Q: The target is an archaeal Lrp/AsnC family transcriptional regulator: MARGFVLIDVEPGKEMEAFRGFKRVKGVVEATPLLGDIDFLLIVEAETANDIAKIVINHIRKVVGVVSTKTLVEDEFLKHFEDLI

The starting design is a 92-residue minibinder: MSEEEKQAVRIFEKVKEYMEKVLENGAVYTPENVEEFKDFLMKLINEVESKKAREALKFVYARISASRDAEDYKRSVEAYLNAIKKYLERNS

Predicted complex (target, then binder):
């Protein structure tokens, strides 16, 4: 089991539609709206890191309104938290 | 330090104390304990004025919410507690 932390920018005005889209993606175990430069944090689980990458490329990036994604592993996500504070 | 930044420090002091109590009590992983932790974090998310601190609190909230089992829960609390302690030391 692998875990990925996906930081997402969404086109202004499409946030709610994108949020609904994220909830339909298998493997998304958490979708949290953010306030700031990034619009959403998704936590994705799959069997392997390659499976997470496939979910991001084939499904998450295809959700309406998604402009960009950045996928972090656990240590990178913790570092991102540290940089925020 | 601005008043906004001073507030953020006080808020992360509360998070530190909460996490320390979670670990002292054995990091007991139950739906009730996780929901209580999430409720605590959400109150702080709604209270904090700093956008950076609010976003950081949402990261903790999401990570706690996504915990799979007791070991995962305990590791996440330990990791974020350690990071928060370092932050508080820099701002003491």

Where do they meet?

A: Binder helices 3 and 4 cover a hydrophobic patch that includes target L34, L41, F77, F81 and L84, bordered by charged R3, E30 and E74. All structures and binding effects here are computed, not measured.

Q: True or false: the binder mutation K58V changes binding very little.

A: False; predicted binding deteriorates sharply. In helix 3, valine reaches target L41 but gives up lysine's hydrogen bond to the target P33 backbone. Neighbouring binder F59 also loses hydrophobic contacts, which may add to the cost. The start remains the working design.

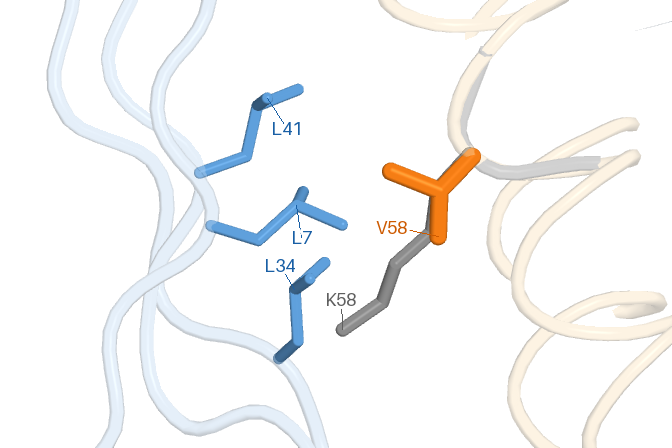
K58V beside target L7, L34 and L41, with the old side chain gray, the new orange and target residues blue. Here and below, any dashes link polar atoms that lie close in one sampled model; some don't hold up in repeat predictions, and the text doesn't count them.

Q: So if I introduce K52V, R63I and S65L, does binding go down?

A: Yes, it drops steeply in the prediction. These helix 3 mutations add packing on target L84 and I43, but remove a salt bridge to target E74 and a hydrogen bond to E30. The greasier surface apparently cannot compensate.

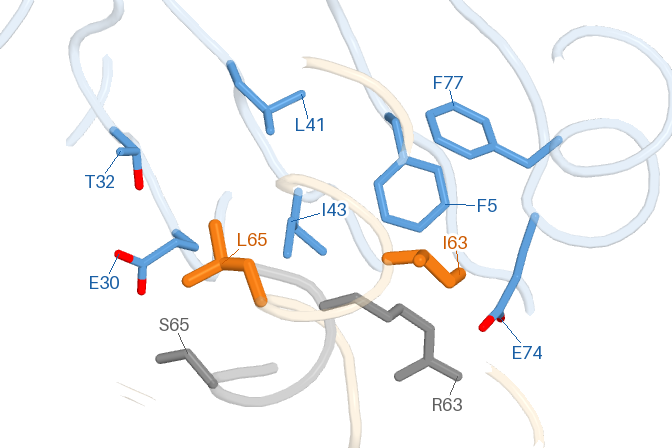
R63I and S65L near target F5, E30, I43 and E74.

Q: Does A62G reduce affinity?

A: Yes, it reduces predicted affinity. Alanine's methyl rests against target E30, which glycine only grazes. Glycine's flexibility may also weaken helix 3.

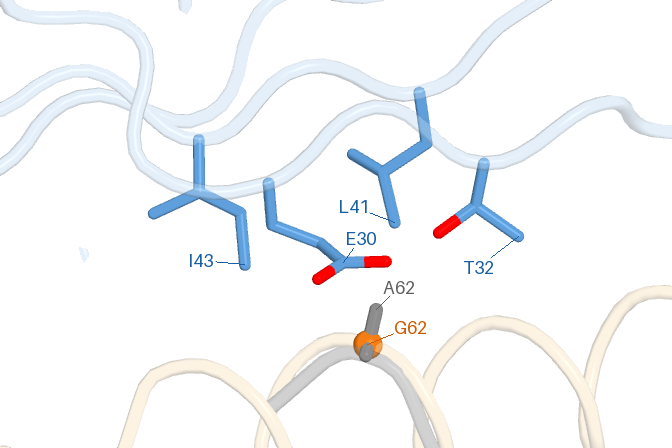
A62G near target E30, T32, L41 and I43.

Q: If the working design acquires A62F, R63N and A66E, which way does binding move?

A: Far downward, most likely. Phenylalanine spreads across the target's strands, but asparagine loses the bridge to target E74, and glutamate, despite a backbone hydrogen bond, puts negative charge beside target E30. Those costs may outweigh the packing.

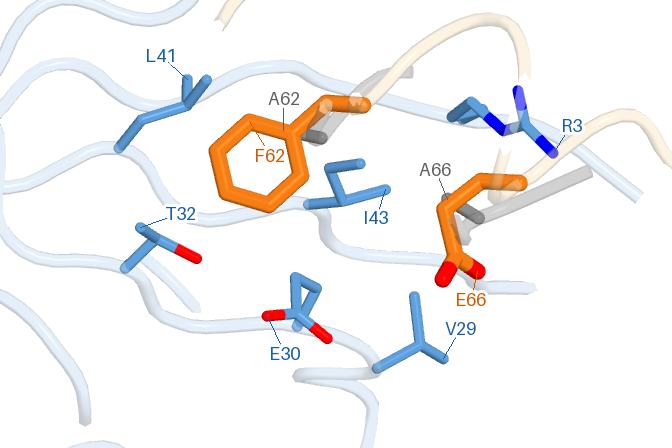
A62F and A66E near target R3, E30, L41 and I43.

Q: Would R54Y hurt how the binder sticks?

A: No, it is predicted to help. Arginine at this helix 3 position only brushes target L35, whereas tyrosine lies against it, plausibly because a ring suits that hydrophobic loop residue. This variant becomes the working design.

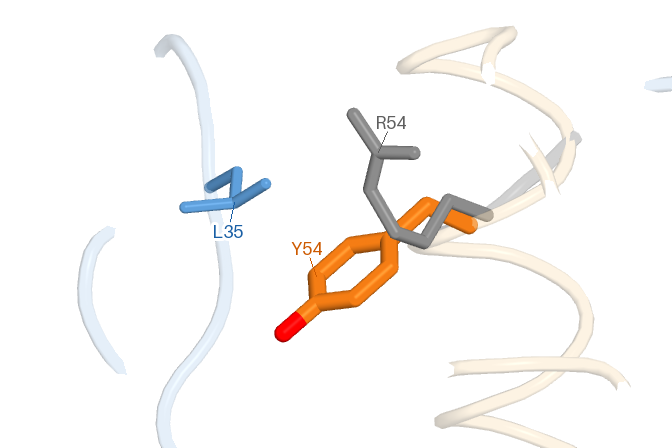
R54Y beside target L35.

Q: In the model, do K58V, F59I and K86R tighten or loosen the complex?

A: They tighten the modelled complex, and all are carried forward. Valine nestles among target L34, I38 and L41; isoleucine trades phenylalanine's broad contacts for target L72 and H80; arginine on helix 4 pairs with target E82. K58V alone is unfavourable in the starting design, so context seems to matter, but no single mutation can take the credit.

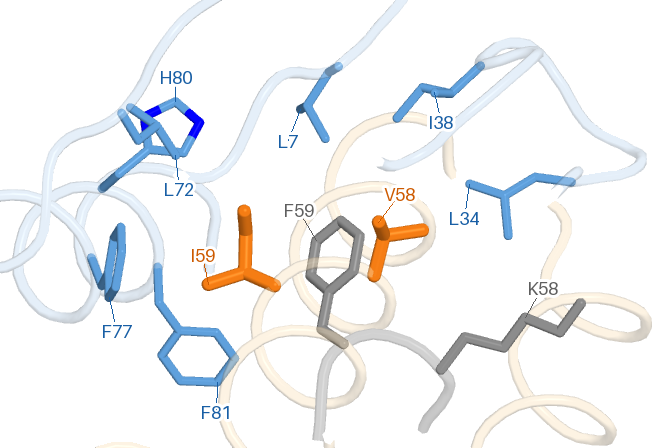
F59I and K58V near target L34, I38, L72 and H80.

Q: True or false: Y80E makes little difference.

A: False; computed binding deteriorates greatly. Tyrosine on helix 4 covers target L78 and F81. Glutamate hydrogen-bonds to target H80 instead, probably a poor exchange for shielding that nonpolar surface.

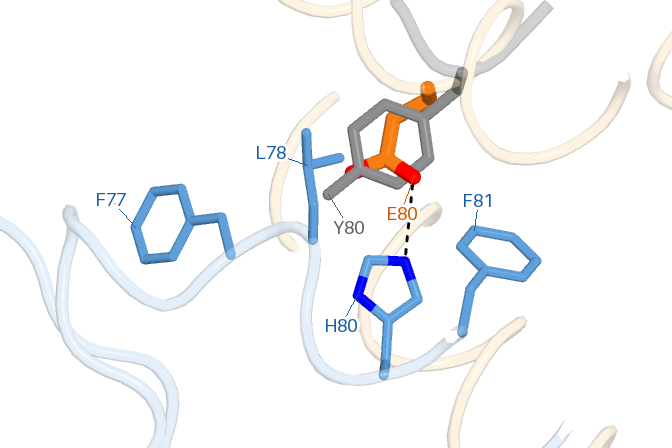
Y80E near target L78, H80 and F81.

Q: If I introduce E55K, does binding go down?

A: Yes, predicted binding falls a long way. In the working design, this helix 3 glutamate forms a salt bridge with target K70 and a hydrogen bond with H80. Lysine loses both, keeping only target L84, and its charge presumably suits K70 poorly.

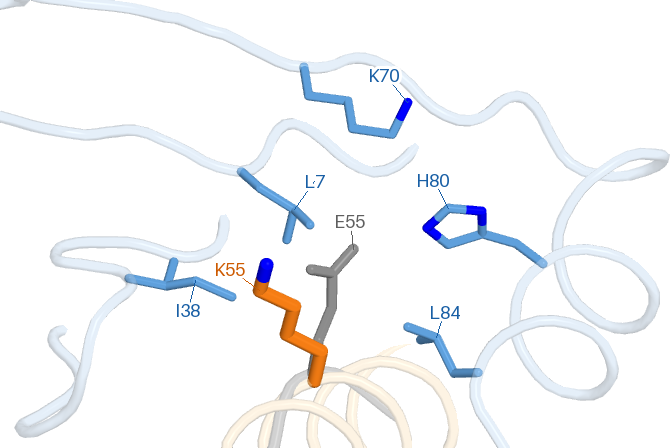
E55K near target K70, H80 and L84.

Q: Does Y80W reduce affinity?

A: Yes, expected affinity is much lower. Tryptophan keeps target L78 and F81 and adds F77, so its own contacts don't explain the result. Elsewhere, binder D72 loses its bridge to target R3, hinting that the larger ring shifts the fit.

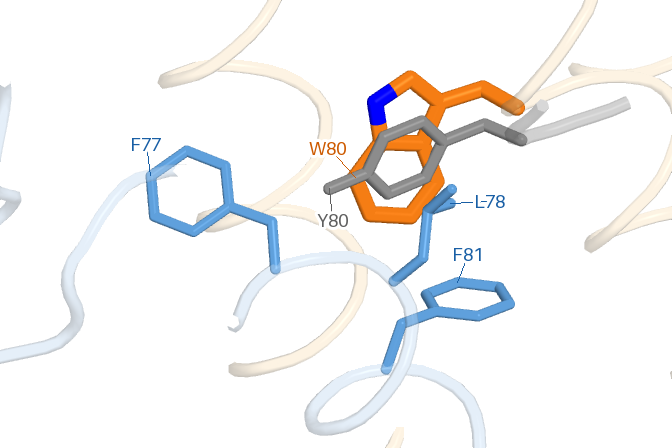
Y80W against target F77, L78 and F81.

Q: Suppose the working design takes Y54R. Where does binding go?

A: Steeply downward, most likely. Tyrosine now lies along the target's loop, hydrogen-bonding to the backbone of G36 and I38. Arginine offers a salt bridge to target D37, which seems no substitute for that close fit.

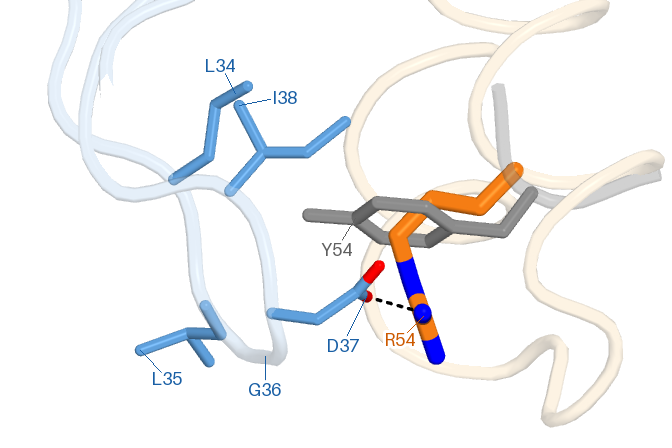
Y54R beside the target loop from L34 to I38.

Q: Would V58I hurt binding?

A: Yes, it's predicted to hurt. Isoleucine retains target L34 and L41 but loses I38, while binder I59 leaves target L72. The space may be too snug for an extra carbon.

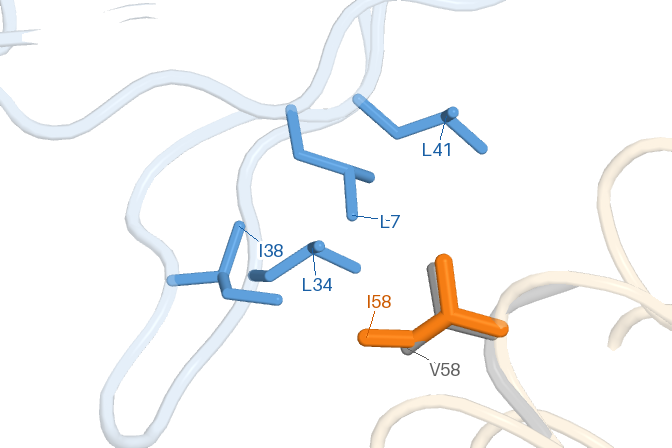
V58I among target L7, L34, I38 and L41.

Q: Do K38M, E55D and Y80W tighten or loosen the complex?

A: They loosen it considerably in the model. Methionine on helix 2 drops a salt bridge to target E30, and the shorter aspartate misses target K70 and H80. Tryptophan again adds target F77 but is unfavourable alone, so the blame cannot be apportioned.

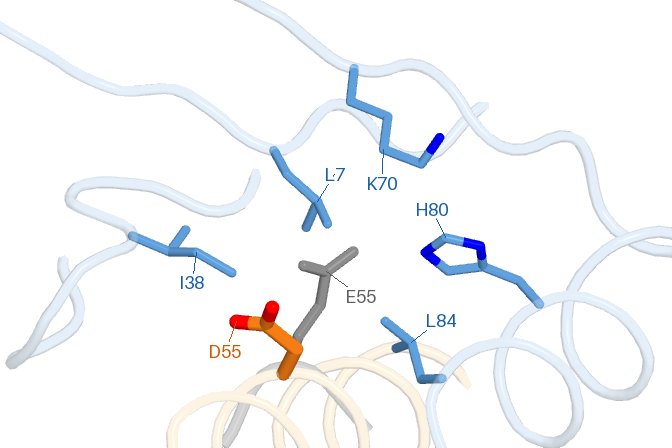
E55D near target K70, H80 and L84.

Q: True or false: V58A, Y61D and R68E leave binding about the same.

A: False; predicted binding is far weaker. Alanine gives up most of valine's packing, and aspartate loses tyrosine's contacts with target T32 and L41. In the binder's loop, glutamate pairs with target R3 but sits near negative E45. Stripping helix 3 of packing plausibly contributes.

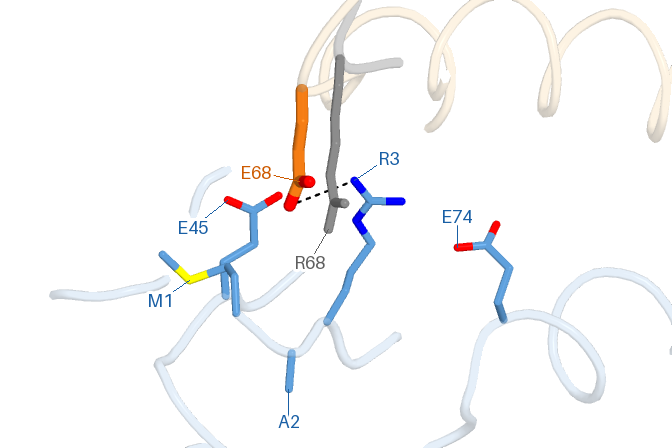
R68E near target R3, E45 and E74.

Q: So with A56D, does binding go down?

A: Yes, it drops heavily in the model. This helix 3 alanine sits against target F81 and L84. Aspartate touches both and adds target I85, but burying a charge among hydrophobic side chains is probably costly.

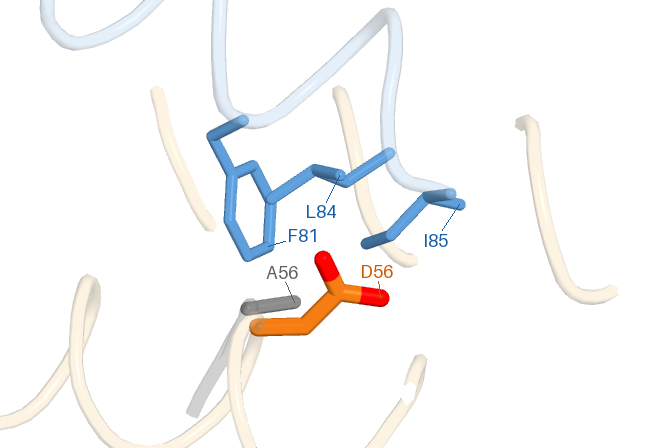
A56D against target F81, L84 and I85.

Q: Do E55D, A62L and R90Q reduce affinity?

A: Yes, they greatly reduce computed affinity. Leucine adds target F77, and position 90 on helix 4 hardly engages either way. Aspartate again loses target K70 and H80, making it a suspect, though no variant isolates it.

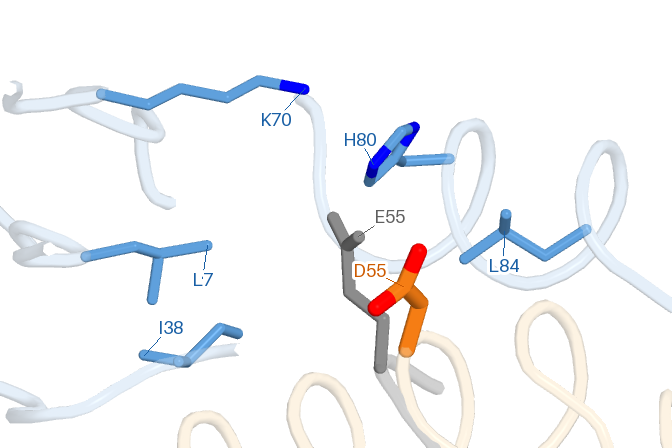
E55D with target L7, I38, K70 and H80.

Q: If the working design gains F12M, Y54Q and R90Y, which way does binding move?

A: Downward, the prediction says. Methionine on helix 1 largely withdraws from target F81 and I85, glutamine loses the backbone bonds to target G36 and I38, and the new tyrosine finds no lasting partner. Both departing rings may matter.

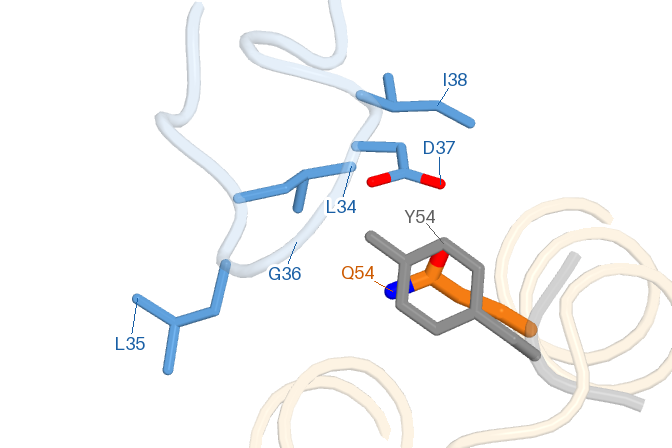
Y54Q beside target L35, G36, D37 and I38.

Q: Would K52E, V58T and R86A hurt how it sticks?

A: Yes, they're predicted to hurt badly. Position 52 keeps target L84, but polar threonine only skims valine's hydrophobic niche, and alanine cannot bridge to target E82. Either loss could contribute.

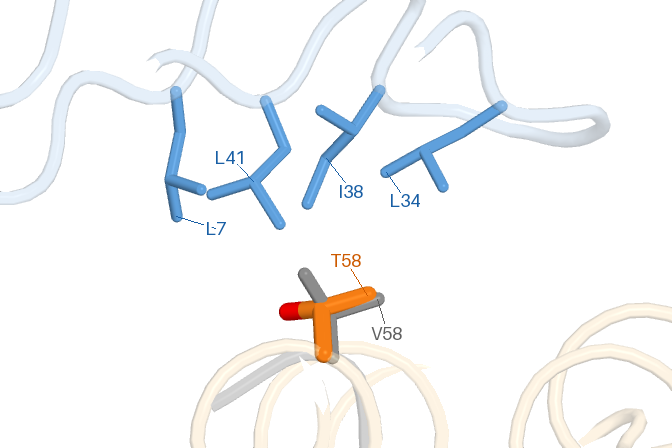
V58T among target L7, L34, I38 and L41.

Q: In the model, do V60F, Y80I and A83Q tighten or loosen the complex?

A: They loosen the modelled complex. All three positions still touch target F81, and glutamine adds a hydrogen bond to the target L78 backbone. However, binder F12 leaves target F81 and binder R86 loses target E82, perhaps through crowding.

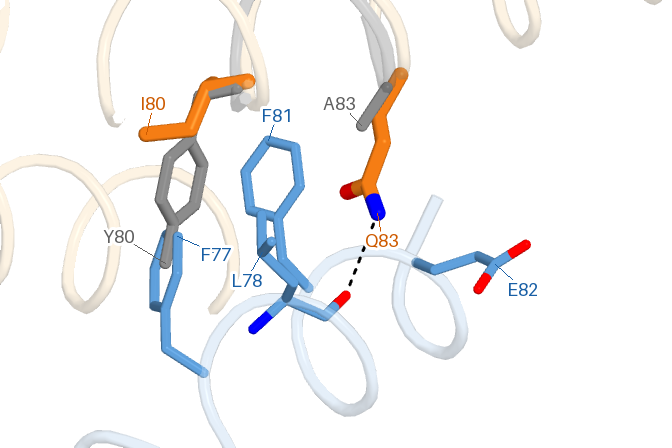
A83Q and Y80I near target F77, L78, F81 and E82.

Q: Which design comes out best overall?

A: The one carrying R54Y, K58V, F59I and K86R, predicted to bind far better than the start, with a confidently modelled interface: MSEEEKQAVRIFEKVKEYMEKVLENGAVYTPENVEEFKDFLMKLINEVESKKAYEALVIVYARISASRDAEDYKRSVEAYLNAIKRYLERNS

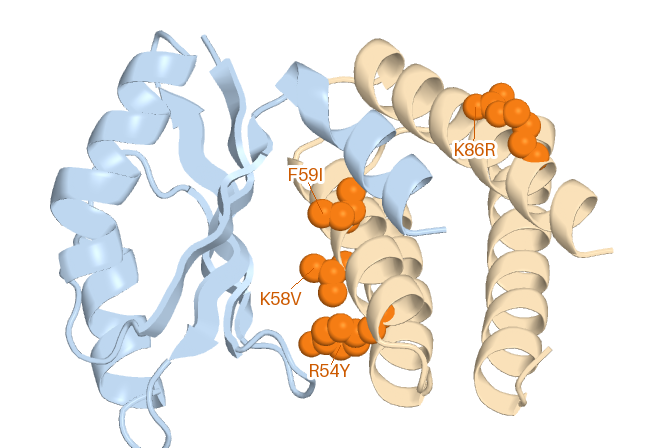
The whole final complex, with the target pale blue, the binder pale orange and the mutated side chains as orange spheres.

Q: What does this target want from a binder?

A: The predictions favor a closely fitted helix 3: Y54 against the target's G36 to I38 loop, E55 reaching target K70 and H80, and small, nonpolar A56 against target F81 and L84. Alongside binder Y54 and I59, valine suits position 58 better than isoleucine does. Binder F12 and Y80 cover the surface around target F81, while binder K38 and R86 pair with target E30 and E82, although only Y80 among these is tested alone.

They disfavor negative charge at binder positions 56 and 80, charge reversal at 55, glycine at 62 and extra bulk at 58 or 80, even when the replacement gains a contact.